# A minibinder against DSY4013, variant by variant

Our starting design was an 85-residue minibinder that sat with its fourth strand alongside a strand of its target, the UPF0751 protein DSY4013 from Desulfitobacterium hafniense. Every structure and binding outcome here was computed, not measured.

The target: MRIAIVGGQNHNQETYGKLLGKTGRVEIHFYDGIPKKHNKRNLEKLIKDVDLVIVILGACSHASMWDTKKAAKKCHKEVLFSRGIGISSIVKQIAGKLAYTA

The starting binder: MEEVPRRYELVRVKGGARIFVYRDGDTYNAVAEAADGFRMIANVEARSVREAAEVALMLMADEDGTVHDYELSDGRKDTYRIEPQ

Structure prediction before any mutation:
């Protein structure tokens, strides 16, 4: 499963890998939640290549949240909005999706 | 809340969206599905069904043609219907 995390920091990738375990079933891509004009095209390209988009509400600007919703809707990708910002919380939510969407 | 329905559905939601609230432990989360099949999950850890529903409606309000008119649960004759699964 490939997942885009909007509002996540790339330097957290090692920690996500540890907490998701050694399944090898999850590939995570980070997109910062900072609005940039050129990023709309890059965001759409990223979202097209993933199975799930996770938006961290506390770490994502409203503009980036809006752009993510639009891109995900256009690409027919499910969006998960998370109030929880901690890595362990996000990992728990990912694990729940893996158990359900097998 | 000790007695826990598994799922509530909001009724009277305009725009054809379907919004469900689920209990997860001591908090509530929501799922919204637009008429065209676009799905959003709101893991907002709400303290009540009403709170989860209101956040889900707010998140849907940013979408064209999805949810523009809705009823909050605090009105007696205007409350959205909640149906457990």
């Amino acid at each position: 499963m490939r997942i885009a995390i909007v509002g996540g920091q790339n330097h957290n990738q090692e920690t996500y890998g540890k907490l998701l375990g050694k399944t090898g079933r999850v590939e995570i891509h980070f997109y910062d939640g900072i609005p940039k004009k050129h990023n709309k095209r890059n965001l759409e390209k990223l979202i097209k290549d993933v199975d799930l988009v996770i938006v961290i509400l506390g770490a994502c600007s409203h503009a980036s949240m809006w752009d993510t919703k639009k891109a995900a809707k256009k690409c027919h990708k499910e969006v998960l909005f998370s109030r929880g910002i901690g890595i362990s919380s996000i990992v728990k939510q990912i694990a729940g999706k893996l158990a359900y969407t097998a | 809340m000790e007695e826990v329905p598994r799922r509530y559905e909001l009724v009277r939601v305009k725009g054809g969206a379907r919004i469900f609230v689920y209990r997860d432990g001591d908090t509530y989360n929501a799922v919204a599905e637009a008429a065209d099949g676009f799905r959003m999950i709101a893991n907002v850890e709400a303290r009540s069904v009403r709170e989860a529903a209101e956040v889900a409606l707010m998140l849907m309000a940013d979408e064209d043609g999805t949810v523009h008119d809705y009823e909050l649960s605090d009105g007696r004759k205007d409350t959205y219907r909640i149906e457990p699964q």

Binder residues R39, I41 and N43 paired their backbones with target V79, F81 and R83. Around that seam, binder F38 rested against target A72, K73 and V79, while binder M40 and L59 covered target F81. A salt bridge joined binder R39 to target E78. This design was our first incumbent, the best so far, against which a new variant was judged.

## A42F

Variant A42F, scored against the target, showed a large loss in predicted affinity. Binder A42, in the middle of the pairing strand, had only grazed target F81, and with phenylalanine there the binder could not be placed reliably. We might infer that the ring had no room beside the seam. The start remained the incumbent.

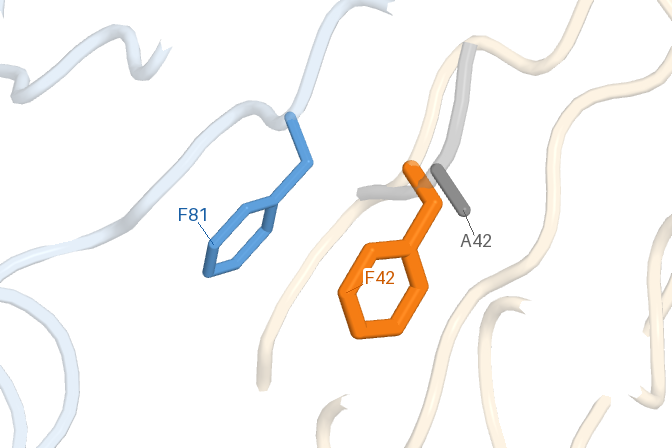
A42F is shown beside target F81, with the old side chain gray, the new one orange and target residues blue. The close-ups each come from a single predicted structure, whose polar contacts are dashed; a bond that most other predictions lack is treated as absent in the text.

## I41P and D62Y

This variant was predicted to leave the binder far less able to bind, and was dropped. Binder I41 had paired with target V79 and F81 and leaned on L80 and K97, while binder D62, in a loop, just brushed target W66. No convincing complex remained. Proline lacks the backbone hydrogen that strand pairing needs, which makes it the natural suspect, although the two replacements were not separated.

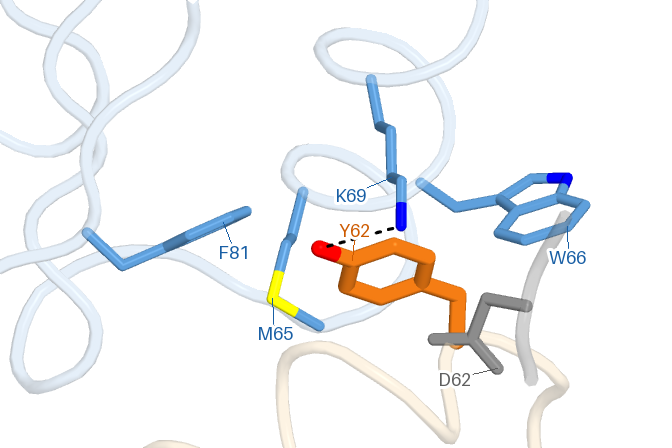
D62Y is shown with target M65, W66, K69 and F81.

## V44A

According to the prediction, V44A made the binder worse at holding the target, so the incumbent stood. In the loop after the pairing strand, valine had lightly touched target L57 and R83. Alanine made a backbone hydrogen bond to R83, and binder N43 gained hydrogen bonds to target S82 and S89, but binder R39 lost its pairing with target V79. With gains at one end of the strand and losses at the other, the contacts gave no clear explanation.

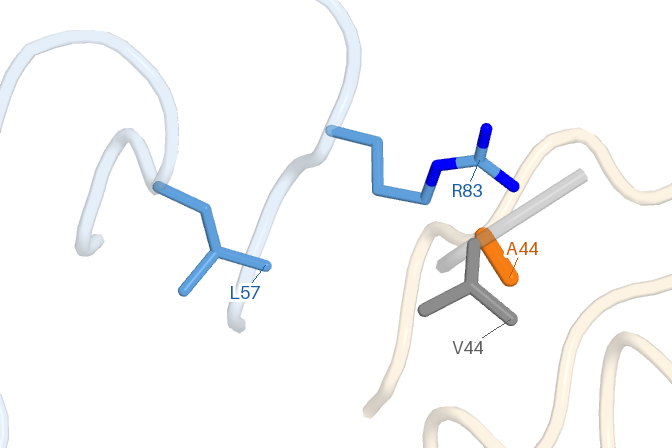
V44A is shown with target L57 and R83.

## M40Y, N43Q, V44Y and E45T

This variant was expected to lose affinity, and was not kept. The whole binder shifted. Its residue 40 left target F81 for K69 and K73, and its Q43 lay against target R83 without the backbone pairing that N43 had made. Binder Y44 took over the contacts with target L80 and Q93, while T45 stayed peripheral. The disturbed pairing plausibly cost more than the new contacts returned.

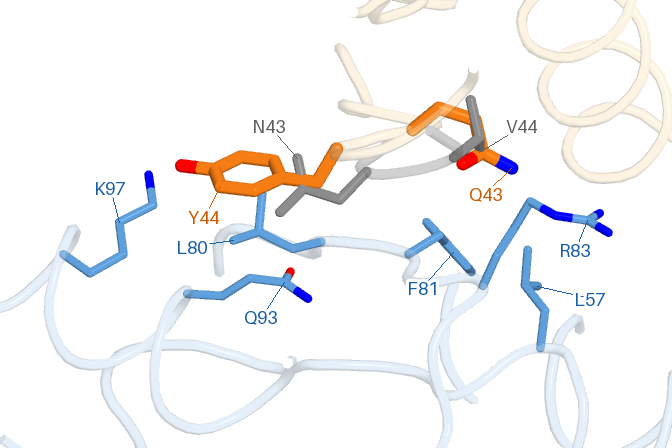
N43Q and V44Y are shown with target L57, L80, F81, R83, Q93 and K97.

## F38A, I41R, L59D and D62L

Scored against the target, these replacements gave a large computed loss in affinity and were discarded. No dependable binding arrangement emerged. Consider what the binder gave up: the F38 ring against the target helix, I41 against target L80, and L59, on its own first helix, against target F81. Its D62 had contributed little contact. Shrinking or charging so much of a nonpolar face probably explained the result, though we cannot single out a replacement.

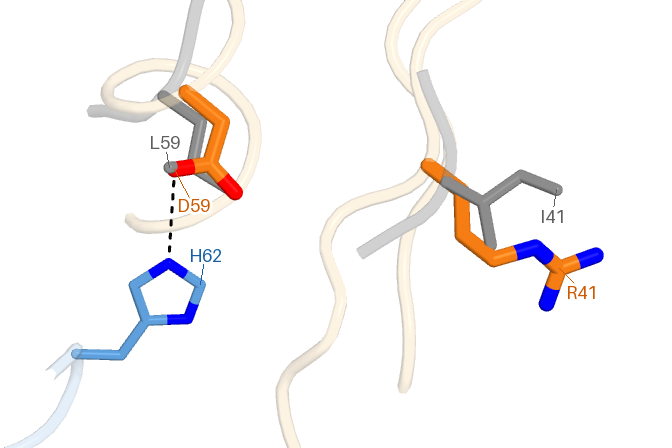
I41R and L59D are shown with target H62, the old binder laid onto the new pose.

## A34D

The A34D variant was predicted to leave the binder about as able to bind as before. On the binder's third strand, alanine had made no lasting contact, whereas aspartate formed a salt bridge with target K73. Other contacts appeared too, but binder R39 lost its pairing with target V79. So a sensible charge pair brought no net advantage, perhaps because exposed charges are already well served by water. The incumbent stayed.

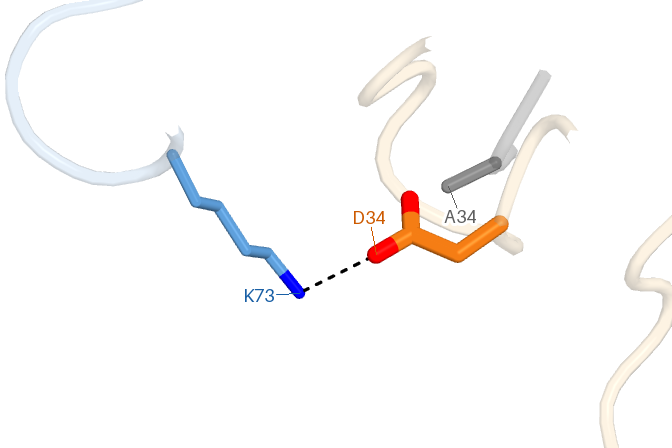
A34D is shown with target K73.

## I41Y

In the prediction, I41Y made the binder worse at holding the target, and it was set aside. Tyrosine preserved the backbone pairing and the contacts with target L80 and K97, and added a hydrogen bond to target E78. However, binder R39 lost its salt bridge to that same glutamate, and binder F38 came off target V79. The longer, polar-tipped side chain may have made its new contact at its neighbors' expense.

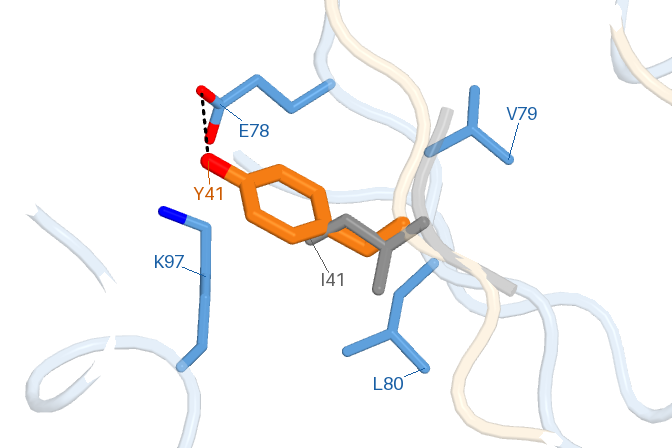
I41Y is shown with target E78, V79, L80 and K97.

## I41V, N43D, V55L and E63D

This variant was expected to suffer a large loss of affinity, and went no further. Each replacement looks mild, yet together they left no trustworthy placement. Binder V55 and E63 had had no regular partners, but I41 and N43 had both touched target L80, and N43 had hydrogen-bonded to target Q93. Trimming one strand residue and charging the other is a possible cause.

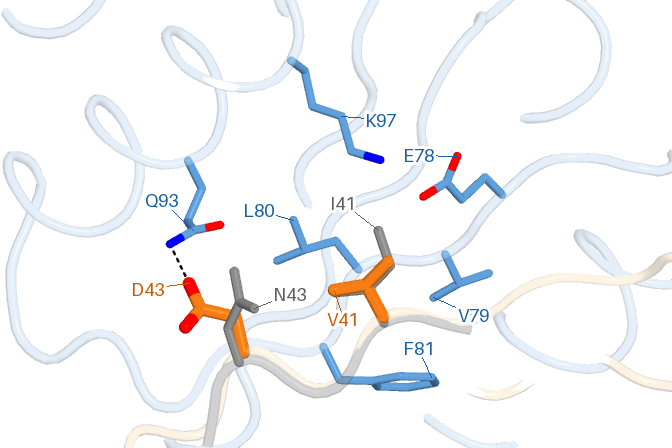
N43D and I41V are shown with target E78, V79, L80, F81, Q93 and K97.

## E2I, E3R, A34D and L59I

Scored against the target, this variant showed a gain in predicted affinity and became the incumbent. The binder's previously idle N-terminus now engaged, with I2 against target E78 and R3 against target Y100. Binder D34 bridged to target K73. Binder I59 retained leucine's contacts with target F81 and K69 and also reached L57, while binder R39 let go of target E78 and V79.

Broader packing and less negative charge near target E78 may both have helped. Remember that A34D alone had been neutral, so the credit belongs to the combination, all of which was carried forward.

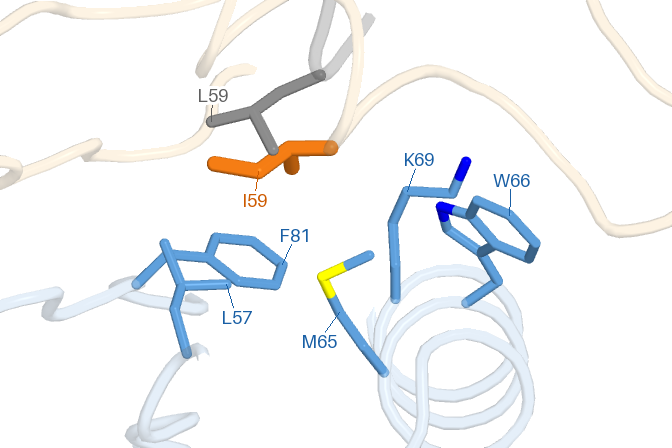
L59I is shown with target L57, M65, W66, K69 and F81.

## D24Q, F38Q, I41F and E51V

This variant was modelled as about equally able to bind, and did not displace the incumbent. Binder Q38 still touched target K73 but no longer A72 or V79. Binder F41 preserved the strand pairing and the contact with target L80. Binder V51 gave up a salt bridge to target R83, and Q24, on the second strand, had no steady partner. New hydrogen bonds to target S82 and W66 may have offset the losses.

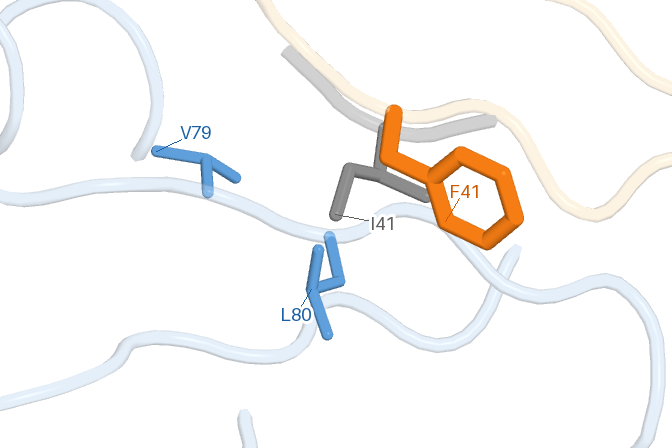
I41F is shown with target V79 and L80.

## M1S and V44A

According to the prediction, this pair made the binder better at holding the target, and both replacements entered the incumbent. Binder S1 lost methionine's backbone hydrogen bond to target E78, while A44 kept the one to target R83 that valine was by now making. The gains lay elsewhere, as binder N43, V55 and M58 settled against target L80, R83 and L57, respectively.

Notice that V44A had hurt the starting design. Either its new surroundings or its partnership with M1S mattered, and we cannot tell which.

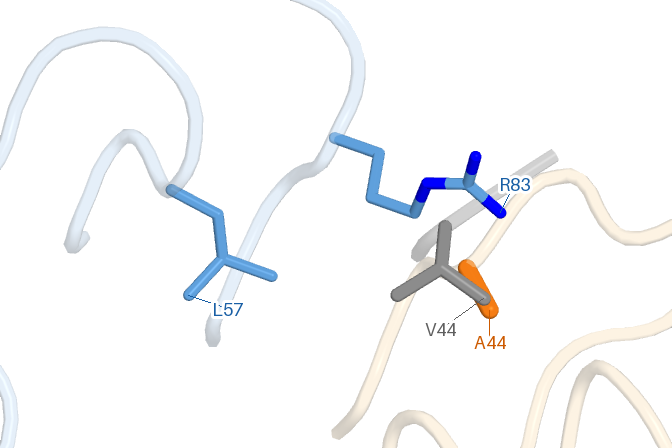
V44A is shown with target L57 and R83.

## E45L

The E45L variant was expected to lose a little affinity, and was not retained. In the loop beyond the pairing strand, binder E45 had skimmed target G84, S89 and Q93, whereas leucine skimmed only G84. Farther away, binder M58 and M60 lost backbone hydrogen bonds to the target helix as other contacts formed. A greasy side chain may suit this polar rim poorly, but the effect was small.

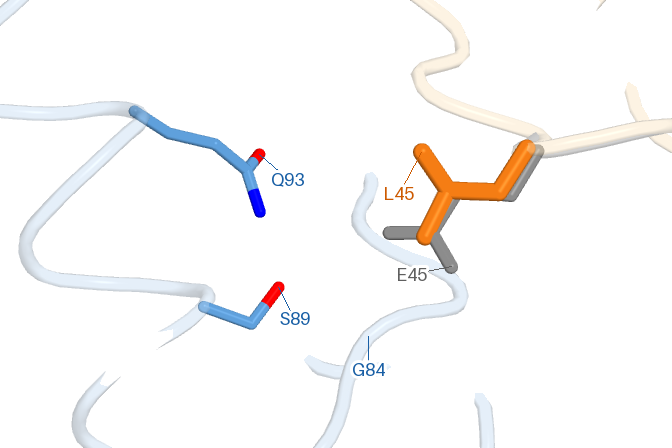
E45L is shown with target G84, S89 and Q93.

## D34E and N43L

Scored against the target, this pair gave essentially no change in predicted affinity, leaving the incumbent in place. The binder's longer E34 reached target K69 as well as K73. Binder L43 lost the hydrogen bond to target Q93, yet kept the backbone pairing and still lay against L80 and Q93. That suggests the asparagine's own hydrogen bond was dispensable, at least alongside E34.

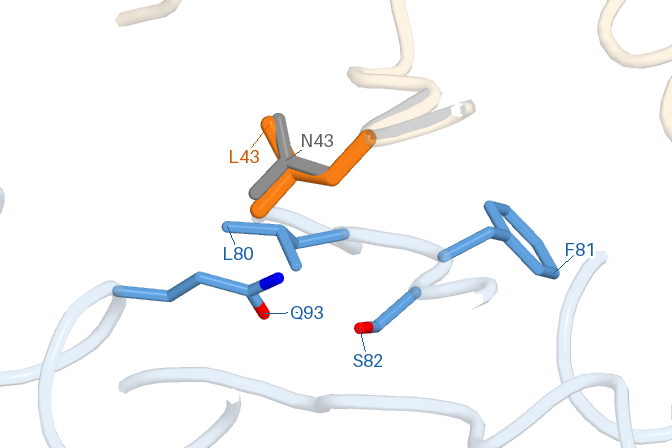
N43L is shown with target L80, F81, S82 and Q93.

## D34V, F38D, E63F and Q85Y

This variant was predicted to leave the binder far less able to bind, and was rejected. It had no credible docked position. Binder D34 and E63 had formed salt bridges with target K73 and K70, binder F38 had covered target A72, K73 and V79, and the loop residues E63 and Q85 had touched target W66. Removing those bridges while putting a charge on a largely nonpolar patch could account for the collapse.

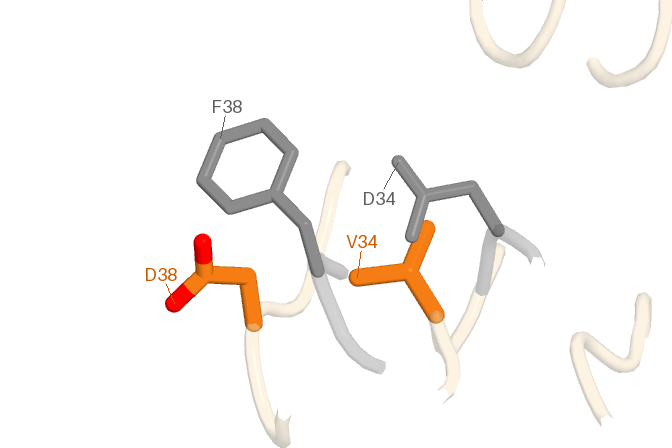
F38D and D34V are shown with the old binder laid onto the new pose and no target residue close enough to draw.

## E45N

According to the prediction, E45N made the binder slightly better at holding the target, and it became the incumbent. Like leucine, asparagine only brushed target G84, giving up glutamate's faint contacts with S89 and Q93. Elsewhere, binder D62 bridged to target K69 and binder D64 engaged target H62 and W66, while binder E63 released W66 and K70. A small, neutral, polar residue may suit this rim, though its own contacts did not explain the gain.

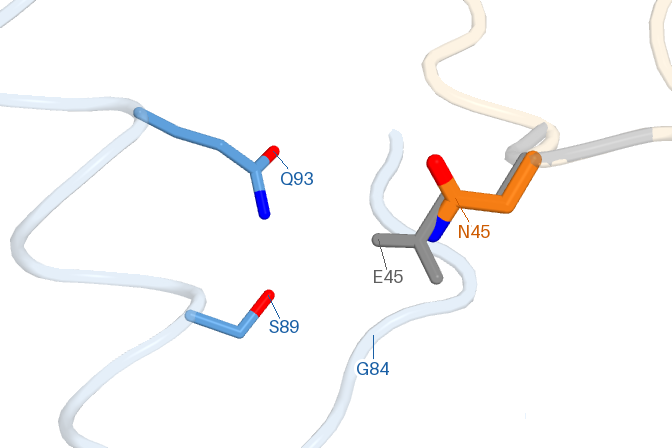
E45N is shown with target G84, S89 and Q93.

## T79V and I82V

This variant was expected to lose affinity, and was not adopted. Both positions lay on the binder's sixth strand, where residue 79 made no steady target contact in either form. Binder I82 had rested on target W66, but the shorter valine merely grazed target H62. Binder M58 and A61 also lost their backbone hydrogen bonds to W66. A looser fit around that tryptophan is a reasonable reading, although T79V may have contributed indirectly.

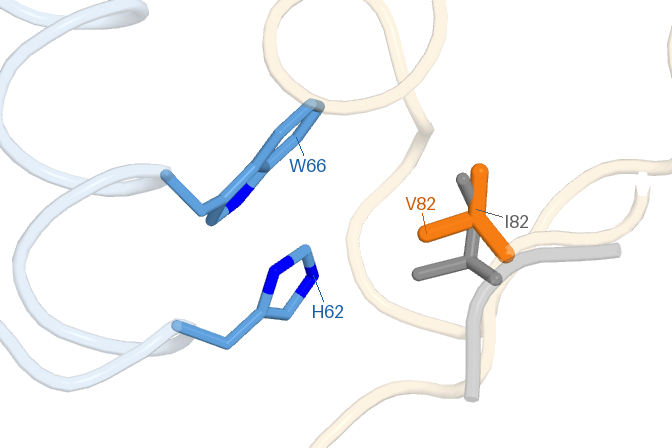
I82V is shown with target H62 and W66.

## M1S, E2I, E3R, A34D, V44A, E45N and L59I together

The best design overall was the incumbent established by E45N. It carried these seven replacements, ranked far above the start in predicted binding, and had a confidently modelled interface.

Its sequence: SIRVPRRYELVRVKGGARIFVYRDGDTYNAVAEDADGFRMIANANARSVREAAEVALMIMADEDGTVHDYELSDGRKDTYRIEPQ

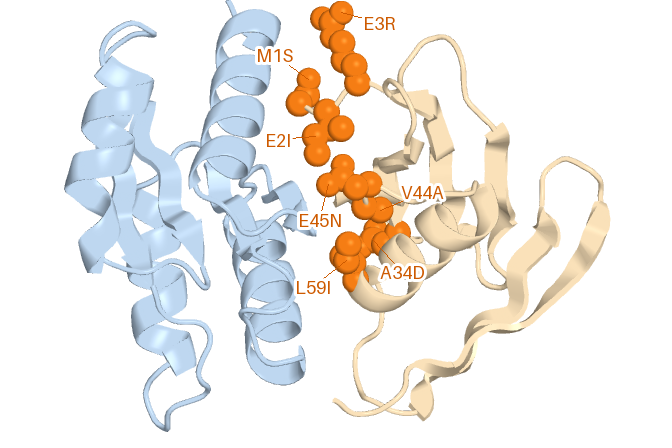
The whole final complex is shown with the target pale blue, the binder pale orange and side chains that differ from the start as orange spheres.

So what does this target want? The predictions favored a binder strand paired with target V79, F81 and R83 through positions 41 and 43. Isoleucine and asparagine served there, with phenylalanine at 41 and leucine at 43 each tolerated in combination. Nonpolar side chains at binder 38, 40 and 59 covered the patch around target V79 and F81, although glutamine at 38 was accepted in one combination.

Around that core, the favored design offered acidic D34, D36, D62 and E51 to target K73, K69 and R83. It surrounded target W66 with the backbone of M58 and A61 and the side chain of I82, and laid I2 and R3 against target E78 and Y100. At binder 45, asparagine had a slight edge, while alanine at 44 was favored only in company.

The predictions argued against a large ring at binder 42, tyrosine at 41 and, mildly, leucine at 45. They also disfavored combinations that put proline in the pairing strand, placed charges at binder 38, 41, 43 or 59, or shortened the side chain at 82.